# A nanobody against a Bacteroidota GIY-YIG domain

The site on this GIY-YIG catalytic domain-containing protein from Bacteroidota poses a mixed chemical problem. A strand and nearby helices present aromatic and aliphatic side chains among acids and lysines, so a binder must cover greasy surface without stranding charged groups away from water or a partner. All structures and binding outcomes here are computed predictions, not experimental measurements.

Target sequence: MNPILQYLNTYRRKGGLYFIKPKDKEILQQICLKTGYTYTSEIAYIGKAEVTKTSDLFCRAKQEMGWSNFEGATFVKKIGLFLDFDVKDKKNKELREKTKSFIHSNFNIECIVFDENTNIQLIETEYIKKLKPCLNNKKR

Starting nanobody: QVQLQESGGGLVQPGGSLRLSCAASGSVDWPPFHGWYRQPPGKQREWVATIHSKWASMYADSVKGRFAISRDNAKNTVYLQMNDLKPEDTAVYYCNADWGEVWSWGQGTQVTVSS

In silico complex, binder last:
Amino acid sequence: MNPILQYLNTYRRKGGLYFIKPKDKEILQQICLKTGYTYTSEIAYIGKAEVTKTSDLFCRAKQEMGWSNFEGATFVKKIGLFLDFDVKDKKNKELREKTKSFIHSNFNIECIVFDENTNIQLIETEYIKKLKPCLNNKKR
Amino acid sequence: QVQLQESGGGLVQPGGSLRLSCAASGSVDWPPFHGWYRQPPGKQREWVATIHSKWASMYADSVKGRFAISRDNAKNTVYLQMNDLKPEDTAVYYCNADWGEVWSWGQGTQVTVSS
Repeated sequence: MNPILQYLNTYRRKGGLYFIKPKDKEILQQICLKTGYTYTSEIAYIGKAEVTKTSDLFCRAKQEMGWSNFEGATFVKKIGLFLDFDVKDKKNKELREKTKSFIHSNFNIECIVFDENTNIQLIETEYIKKLKPCLNNKKR
Repeated sequence: QVQLQESGGGLVQPGGSLRLSCAASGSVDWPPFHGWYRQPPGKQREWVATIHSKWASMYADSVKGRFAISRDNAKNTVYLQMNDLKPEDTAVYYCNADWGEVWSWGQGTQVTVSS
């Protein structure tokens, strides 16, 4: 039903990288300006997932698209901070739902899959180095 | 049904070049990324290169500067240009793509680098 979940559901039991990109570059520029990150590209965030008993690309990407609390996902936490939410309040369902809605309205996610013997962490490092996603960088 | 077919392998001397092709067939939309992998004799399959429709291509350290991945969307074909080939590049080369619920592999093409 939710188109993001429909897309991500095809990545169950797969390992790889996920790429979060704004639908409109201006929103990422505003986030960087407010939070102190440098606007370095049109990519907001890159993350990885390896297949384990309890996790995979579906699980990690779903969490970063707002189906998690703030401590469970780095991108979600950074968006919560941009929205001036108390990200330490783990019980505030309303703030979590507002953050998820903001993410769904303003960002897309895309995945790349790698074979199970691939060192995904090394590839993630190279992608971050080349593509310079804004919210993987250190603040100024 | 989506099928991938590799071609272009063969026997080549060290320092030589080969161009591998991976043709896709079927009635699905062209996927956003493709990969090349290789399986050297007696070893596990290893990643070689990835191409994506939107982002920079990436390469394993062992092939950087010598291999180039490209794609021709009109022909539904992905290529791997292999230059300055070395004996350690000997392997069966596989392409793959992900059409969501289908994680597709080709049958492989043998590359042998030998004097």

Numbering is sequential along each chain rather than by an antibody scheme. Every swap is in the binder, and each variant is built on and compared with the best design so far.

## 1. D98N

D98N is inferior by the score. In the starting design, D98 in CDR3 forms a salt bridge with target K14. Asparagine keeps the size but removes the charge, and the variant cannot be placed reliably on the target. The charge pair may therefore matter in this starting context.

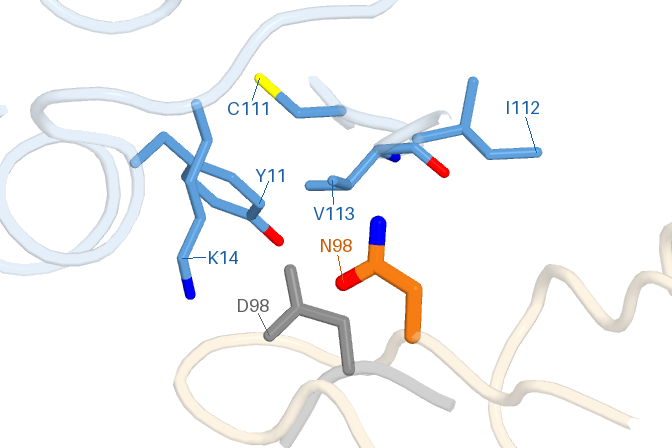
D98N, with the old side chain gray, the new one orange, and target residues including Y11, K14 and V113 blue. Throughout, dashed lines are the polar contacts of just the one model drawn; the discussion ignores those that don't recur across predictions.

## 2. F33Y and M58V

F33Y with M58V scores above the start, and both swaps are carried forward. The CDR1 ring at 33 keeps target I112 and trades V113 for F114, while the shorter V58 in CDR2 still covers target E126 and Y127.

The framework shifts too: binder Y37 moves from target D115 to T118, and binder W47 leaves target F114 for L122 and E126. A better overall seating is plausible, but neither swap can be credited alone.

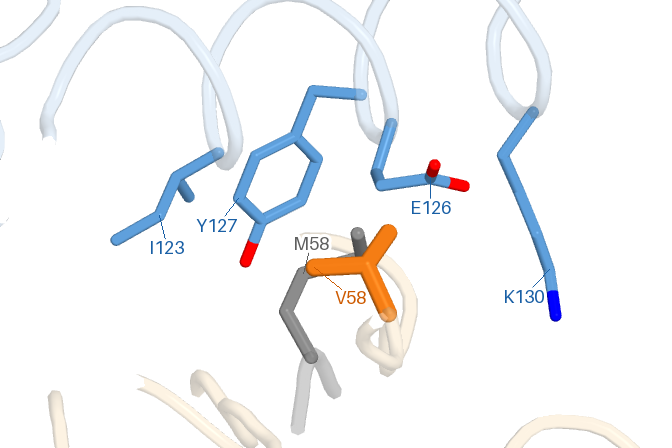
M58V beside target I123, E126, Y127 and K130.

## 3. W55V, V58Y and D98L

The calculation strongly disfavors W55V, V58Y and D98L together, and no dependable binding geometry emerges. W55 in CDR2 normally spans target F19, I43, E110, I112 and Y127, a surface valine is probably too small to cover. Added bulk at binder position 58 may contribute, as may replacing D98, which by now only grazes target V113.

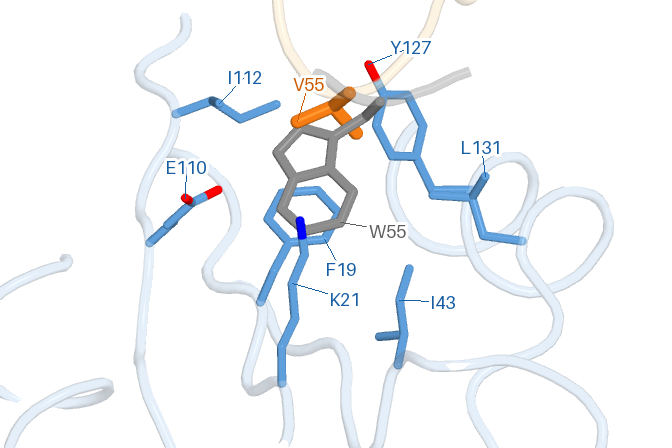
W55V with target F19, I43, I112 and Y127.

## 4. T50K, K54P and S57D

The CDR2 swaps T50K, K54P and S57D score far below the best design so far, leaving the complex uncertain. Beforehand, binder T50 rests against target Y127, binder K54 pairs with target E110, and binder S57 has a backbone hydrogen bond to target K130. New charges at the interface or a proline constraining the loop could each be responsible.

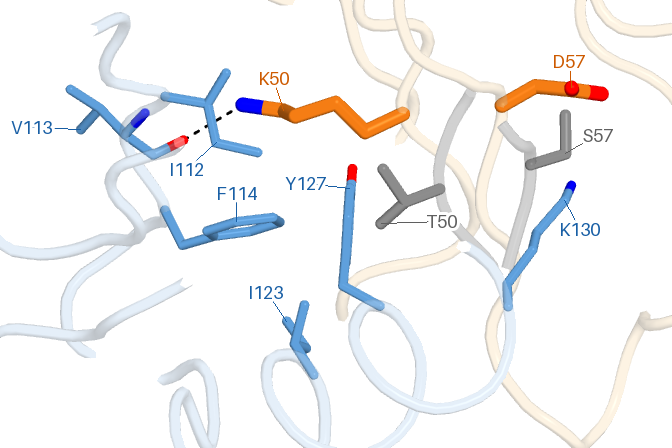
T50K and S57D near target F114, Y127 and K130.

## 5. W55G

W55G alone is predicted to be very harmful, with no trustworthy placement of the binder. Glycine removes the indole that covers the hydrophobic patch around target F19, I43 and I112, and may also loosen CDR2. This single swap suggests that the interface depends heavily on the tryptophan.

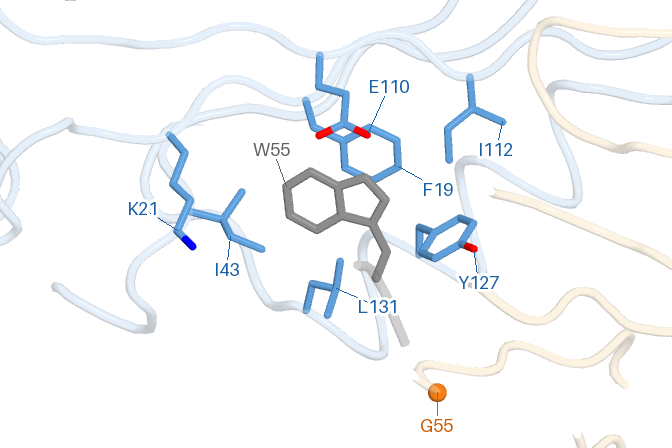
W55G laid onto the earlier design's pose, with target F19, I43 and I112.

## 6. H34S, H52L and W55G

Combining H34S, H52L and W55G is far inferior by the score and gives no clear binding mode. H34 in CDR1 has no lasting target contact, while H52 in CDR2 leans on target I112. Removing the tryptophan is already damaging by itself, so this says little about the other swaps except that they do not rescue it.

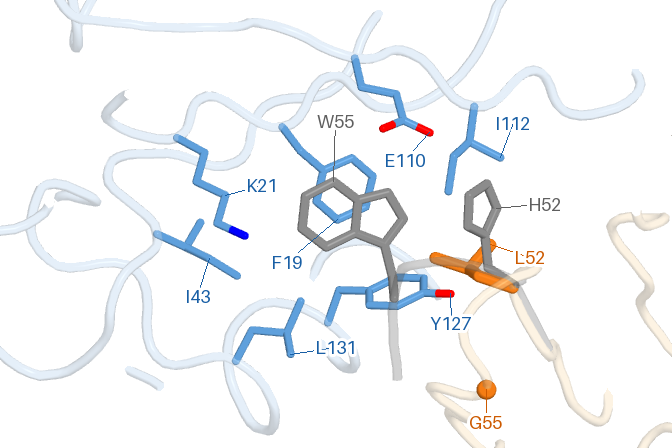
W55G and H52L laid onto the earlier design's pose, with target F19, E110 and I112.

## 7. H52L

On its own, H52L is strongly disfavored by the calculation. Histidine lies against target I112, which might seem a natural partner for leucine, yet the variant has no reliable docked arrangement. The ring's flat shape or polarity may matter in this background, but the contacts do not settle the cause.

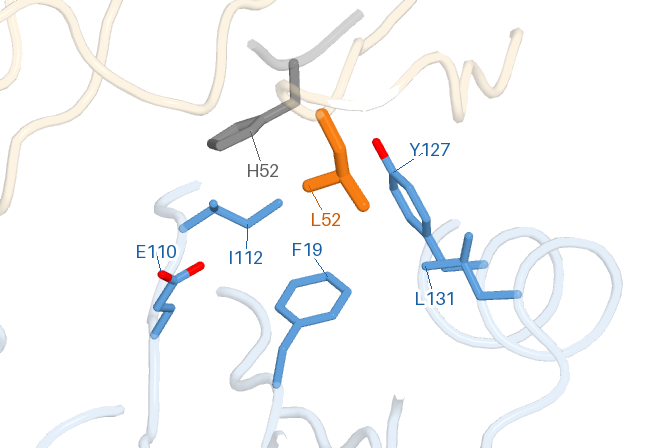
H52L among target F19, E110, I112 and Y127.

## 8. Y59H and E101I

Y59H with E101I scores below the best design so far. Position 59 in CDR2 only brushes target E126 with either ring. In CDR3, I101 lies against target K14 more fully than glutamate does, and binder W55 exchanges target I112 for L131. Losing an acid near a lysine could offset the added packing, though the swaps are not separated.

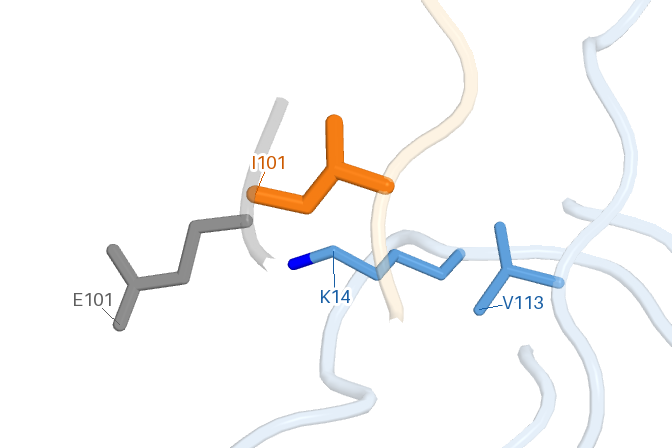
E101I with target K14 and V113, the old binder laid onto the new pose.

## 9. W55N and G100E

W55N plus G100E is predicted to be very harmful, and the bound geometry is unresolved. Small, polar asparagine seems a poor substitute for an indole over target F19, I43 and I112, consistent with the other replacements at 55. G100 in CDR3 only skims target K14, and the effect of changing it is not isolated.

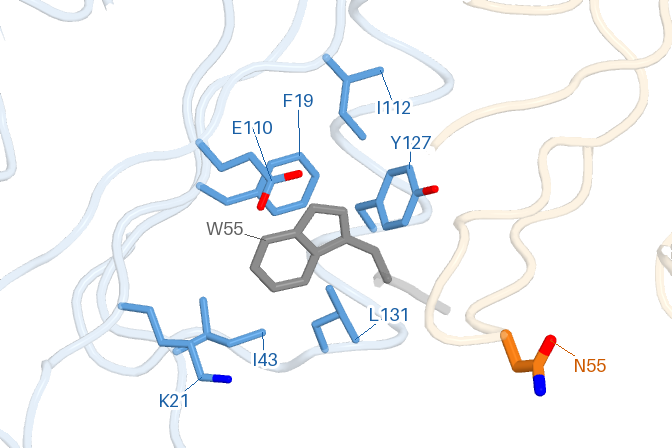
W55N laid onto the earlier design's pose, with target F19, I43 and I112.

## 10. Y33H

Y33H is superior by the score and joins V58 in the best design so far. The smaller CDR1 ring keeps target I112 but releases F114. Binder W47 returns to target F114 from L122 and E126, and binder Y37 leaves target T118 to regain its packing and hydrogen bond at the D115 backbone. Histidine may leave the framework more room to settle there.

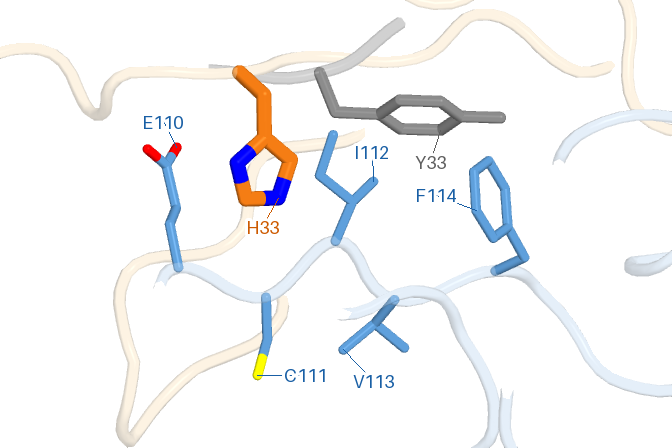
Y33H beside the target segment from E110 to F114.

## 11. A56V, G100E and E101I

The calculation disfavors A56V, G100E and E101I as a set. V56 in CDR2 adds target L131 to the existing K130 contact, and both new CDR3 residues make backbone hydrogen bonds to target K14. Meanwhile binder Y37 loses target D115 and binder W47 slides off F114. A similar shift accompanies the gain in variant 2, so the contacts do not clearly explain this decline.

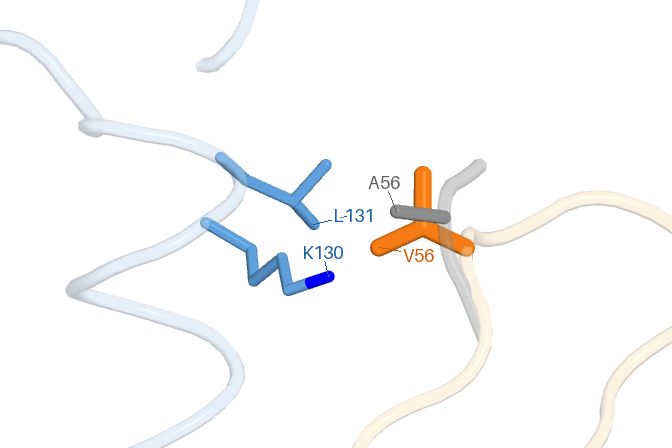
A56V beside target K130 and L131.

## 12. P32K and H52L

P32K with H52L scores far below the best design so far. In CDR1, lysine gains a hydrogen bond to target Y11, where proline hardly reaches E110. Binder H52 now hydrogen-bonds to target E110, and leucine trades that for packing against target F19, I112 and Y127. The trade may be costly here, though this pair alone cannot assign blame.

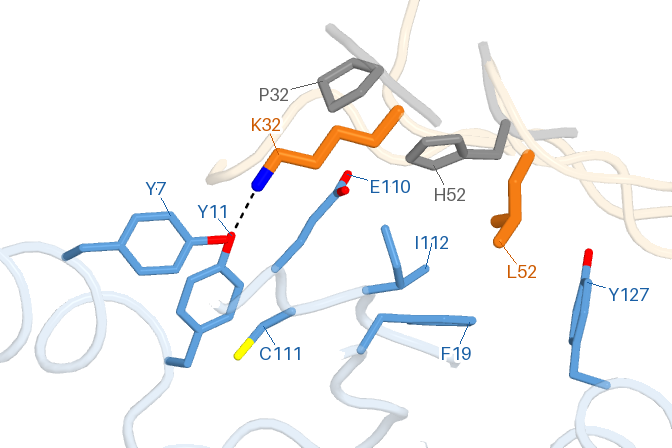
H52L and P32K with target Y11, F19, E110 and I112.

## 13. H52L

H52L alone, now alongside H33, is again far inferior by the score. Leucine gives up the hydrogen bond to target E110 and settles against F19, I112 and Y127, while binder W55 loses target F19, I43 and L131. In this background, leucine appears to compete with tryptophan for the same patch. A new bond from binder D98 to the target V113 backbone does not compensate.

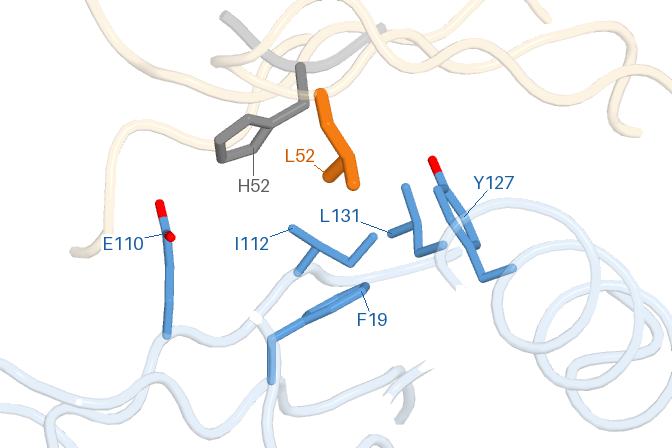
H52L with target F19, E110, I112, Y127 and L131.

## 14. P32K, D98Q and W103L

Together, P32K, D98Q and W103L are predicted to be helpful, and all are kept. Binder K32 hydrogen-bonds to target Y7, Y11 and the C111 backbone. Binder Q98 exchanges aspartate's bond to target Y11 for one to the V113 backbone, and lies against I112 and V113. L103 in CDR3 retains target F114 and D115 but releases V113.

Binder H33 also bonds to the target V113 backbone, while binder Y37 moves from target D115 to T118. Satisfying the strand's polar backbone may explain the gain, which belongs to the swaps jointly.

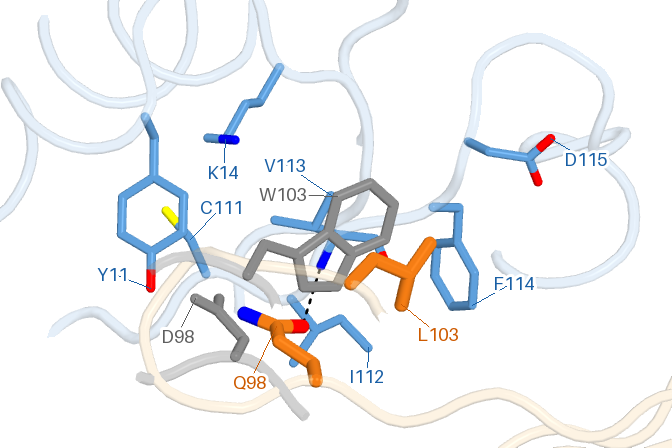
D98Q and W103L with target Y11, I112, V113, F114 and D115.

## 15. H33Y, H52L and A56T

H33Y, H52L and A56T together are inferior by the score. Binder Y33 preserves the bond to the target V113 backbone, and binder T56 replaces packing against target K130 with a backbone hydrogen bond to Y127. Leucine again trades target E110 for hydrophobic contacts. Earlier single swaps favor histidine at both 33 and 52, so either change could contribute.

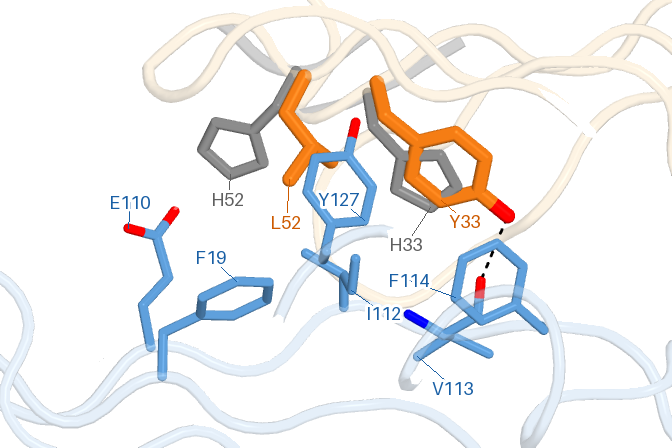
H33Y and H52L with target F19, E110, I112 and V113.

## 16. K32S, K54N and Y59D

K32S, K54N and Y59D are predicted to be harmless overall, but bring no gain and are not kept. S32 loses lysine's hydrogen bonds, N54 loses the salt bridge to target E110, and D59 remains marginal to target E126. There may be compensation: binder Q98 picks up the target C111 backbone, binder S57 bonds to target K130, and binder K64 no longer sits near the like charge of target K129.

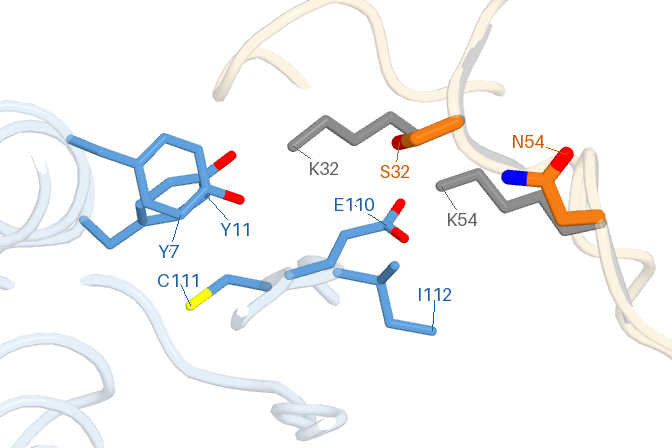
K32S and K54N with target Y7, Y11, E110 and C111.

## 17. H34T

H34T scores about level with the best design so far and is not adopted. Neither side chain at this CDR1 position engages the target steadily, which fits the result. Binder T50 loses its contact with target Y127 at no evident cost.

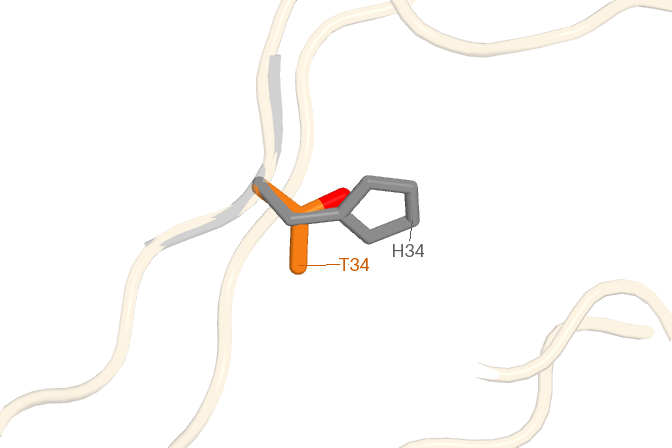
H34T, with no target residue close enough to be drawn.

## 18. H52L and S57A

H52L with S57A is neither favored nor disfavored by the calculation, and the pair is not kept. Binder L52 again exchanges target E110 for F19, I112 and Y127, while A57 remains peripheral. Here binder L52 and T50 both gain backbone hydrogen bonds to target Y127, and W55 shows no loss of contact. That may explain the tolerance, although the role of S57A is not isolated.

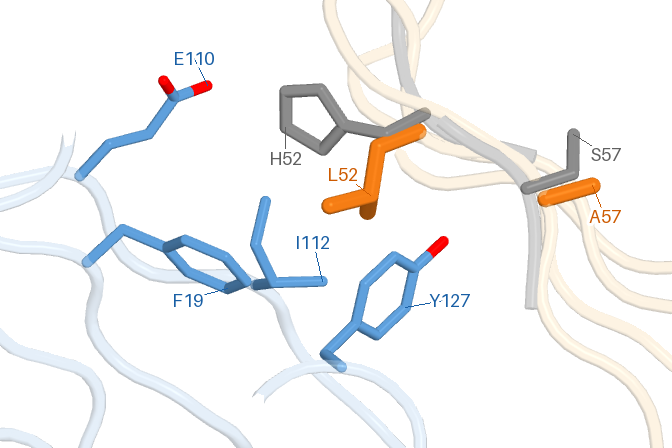
H52L and S57A with target F19, E110, I112 and Y127.

## The resulting design and what the target wants

Variant 14 is the overall best. It carries P32K, F33H, M58V, D98Q and W103L, scores far above the start, and has a confidently predicted interface.

Final sequence: QVQLQESGGGLVQPGGSLRLSCAASGSVDWPKHHGWYRQPPGKQREWVATIHSKWASVYADSVKGRFAISRDNAKNTVYLQMNDLKPEDTAVYYCNAQWGEVLSWGQGTQVTVSS

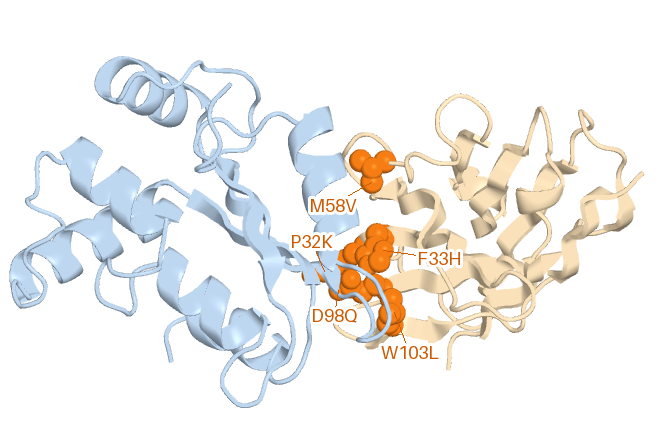
The whole final complex, with the target pale blue, the binder pale orange, and side chains that differ from the start as orange spheres.

The predictions favor a large aromatic at binder position 55, where tryptophan covers target F19, I43 and L131. Along the target strand, they favor side chains that both pack and hydrogen-bond, with binder H33 and Q98 meeting target I112 and the V113 backbone. Histidine is the safer choice at binder position 52, facing target E110.

Aliphatic side chains suffice at binder positions 58 and 103. The framework also takes part, although untested by swaps: binder Y37 and W47 supply packing, and binder R45 and K64 pair with target D115 and E126, respectively. Binder K32 and K54 make attractive polar contacts but appear replaceable in at least one combination, and position 34 tolerates threonine.

Above all, the predictions argue against shrinking W55, since every variant that does so scores far lower. They also discourage adding hydrophobic contact for its own sake: leucine at 52 is at best neutral, and isoleucine at 101 appears only in disfavored combinations.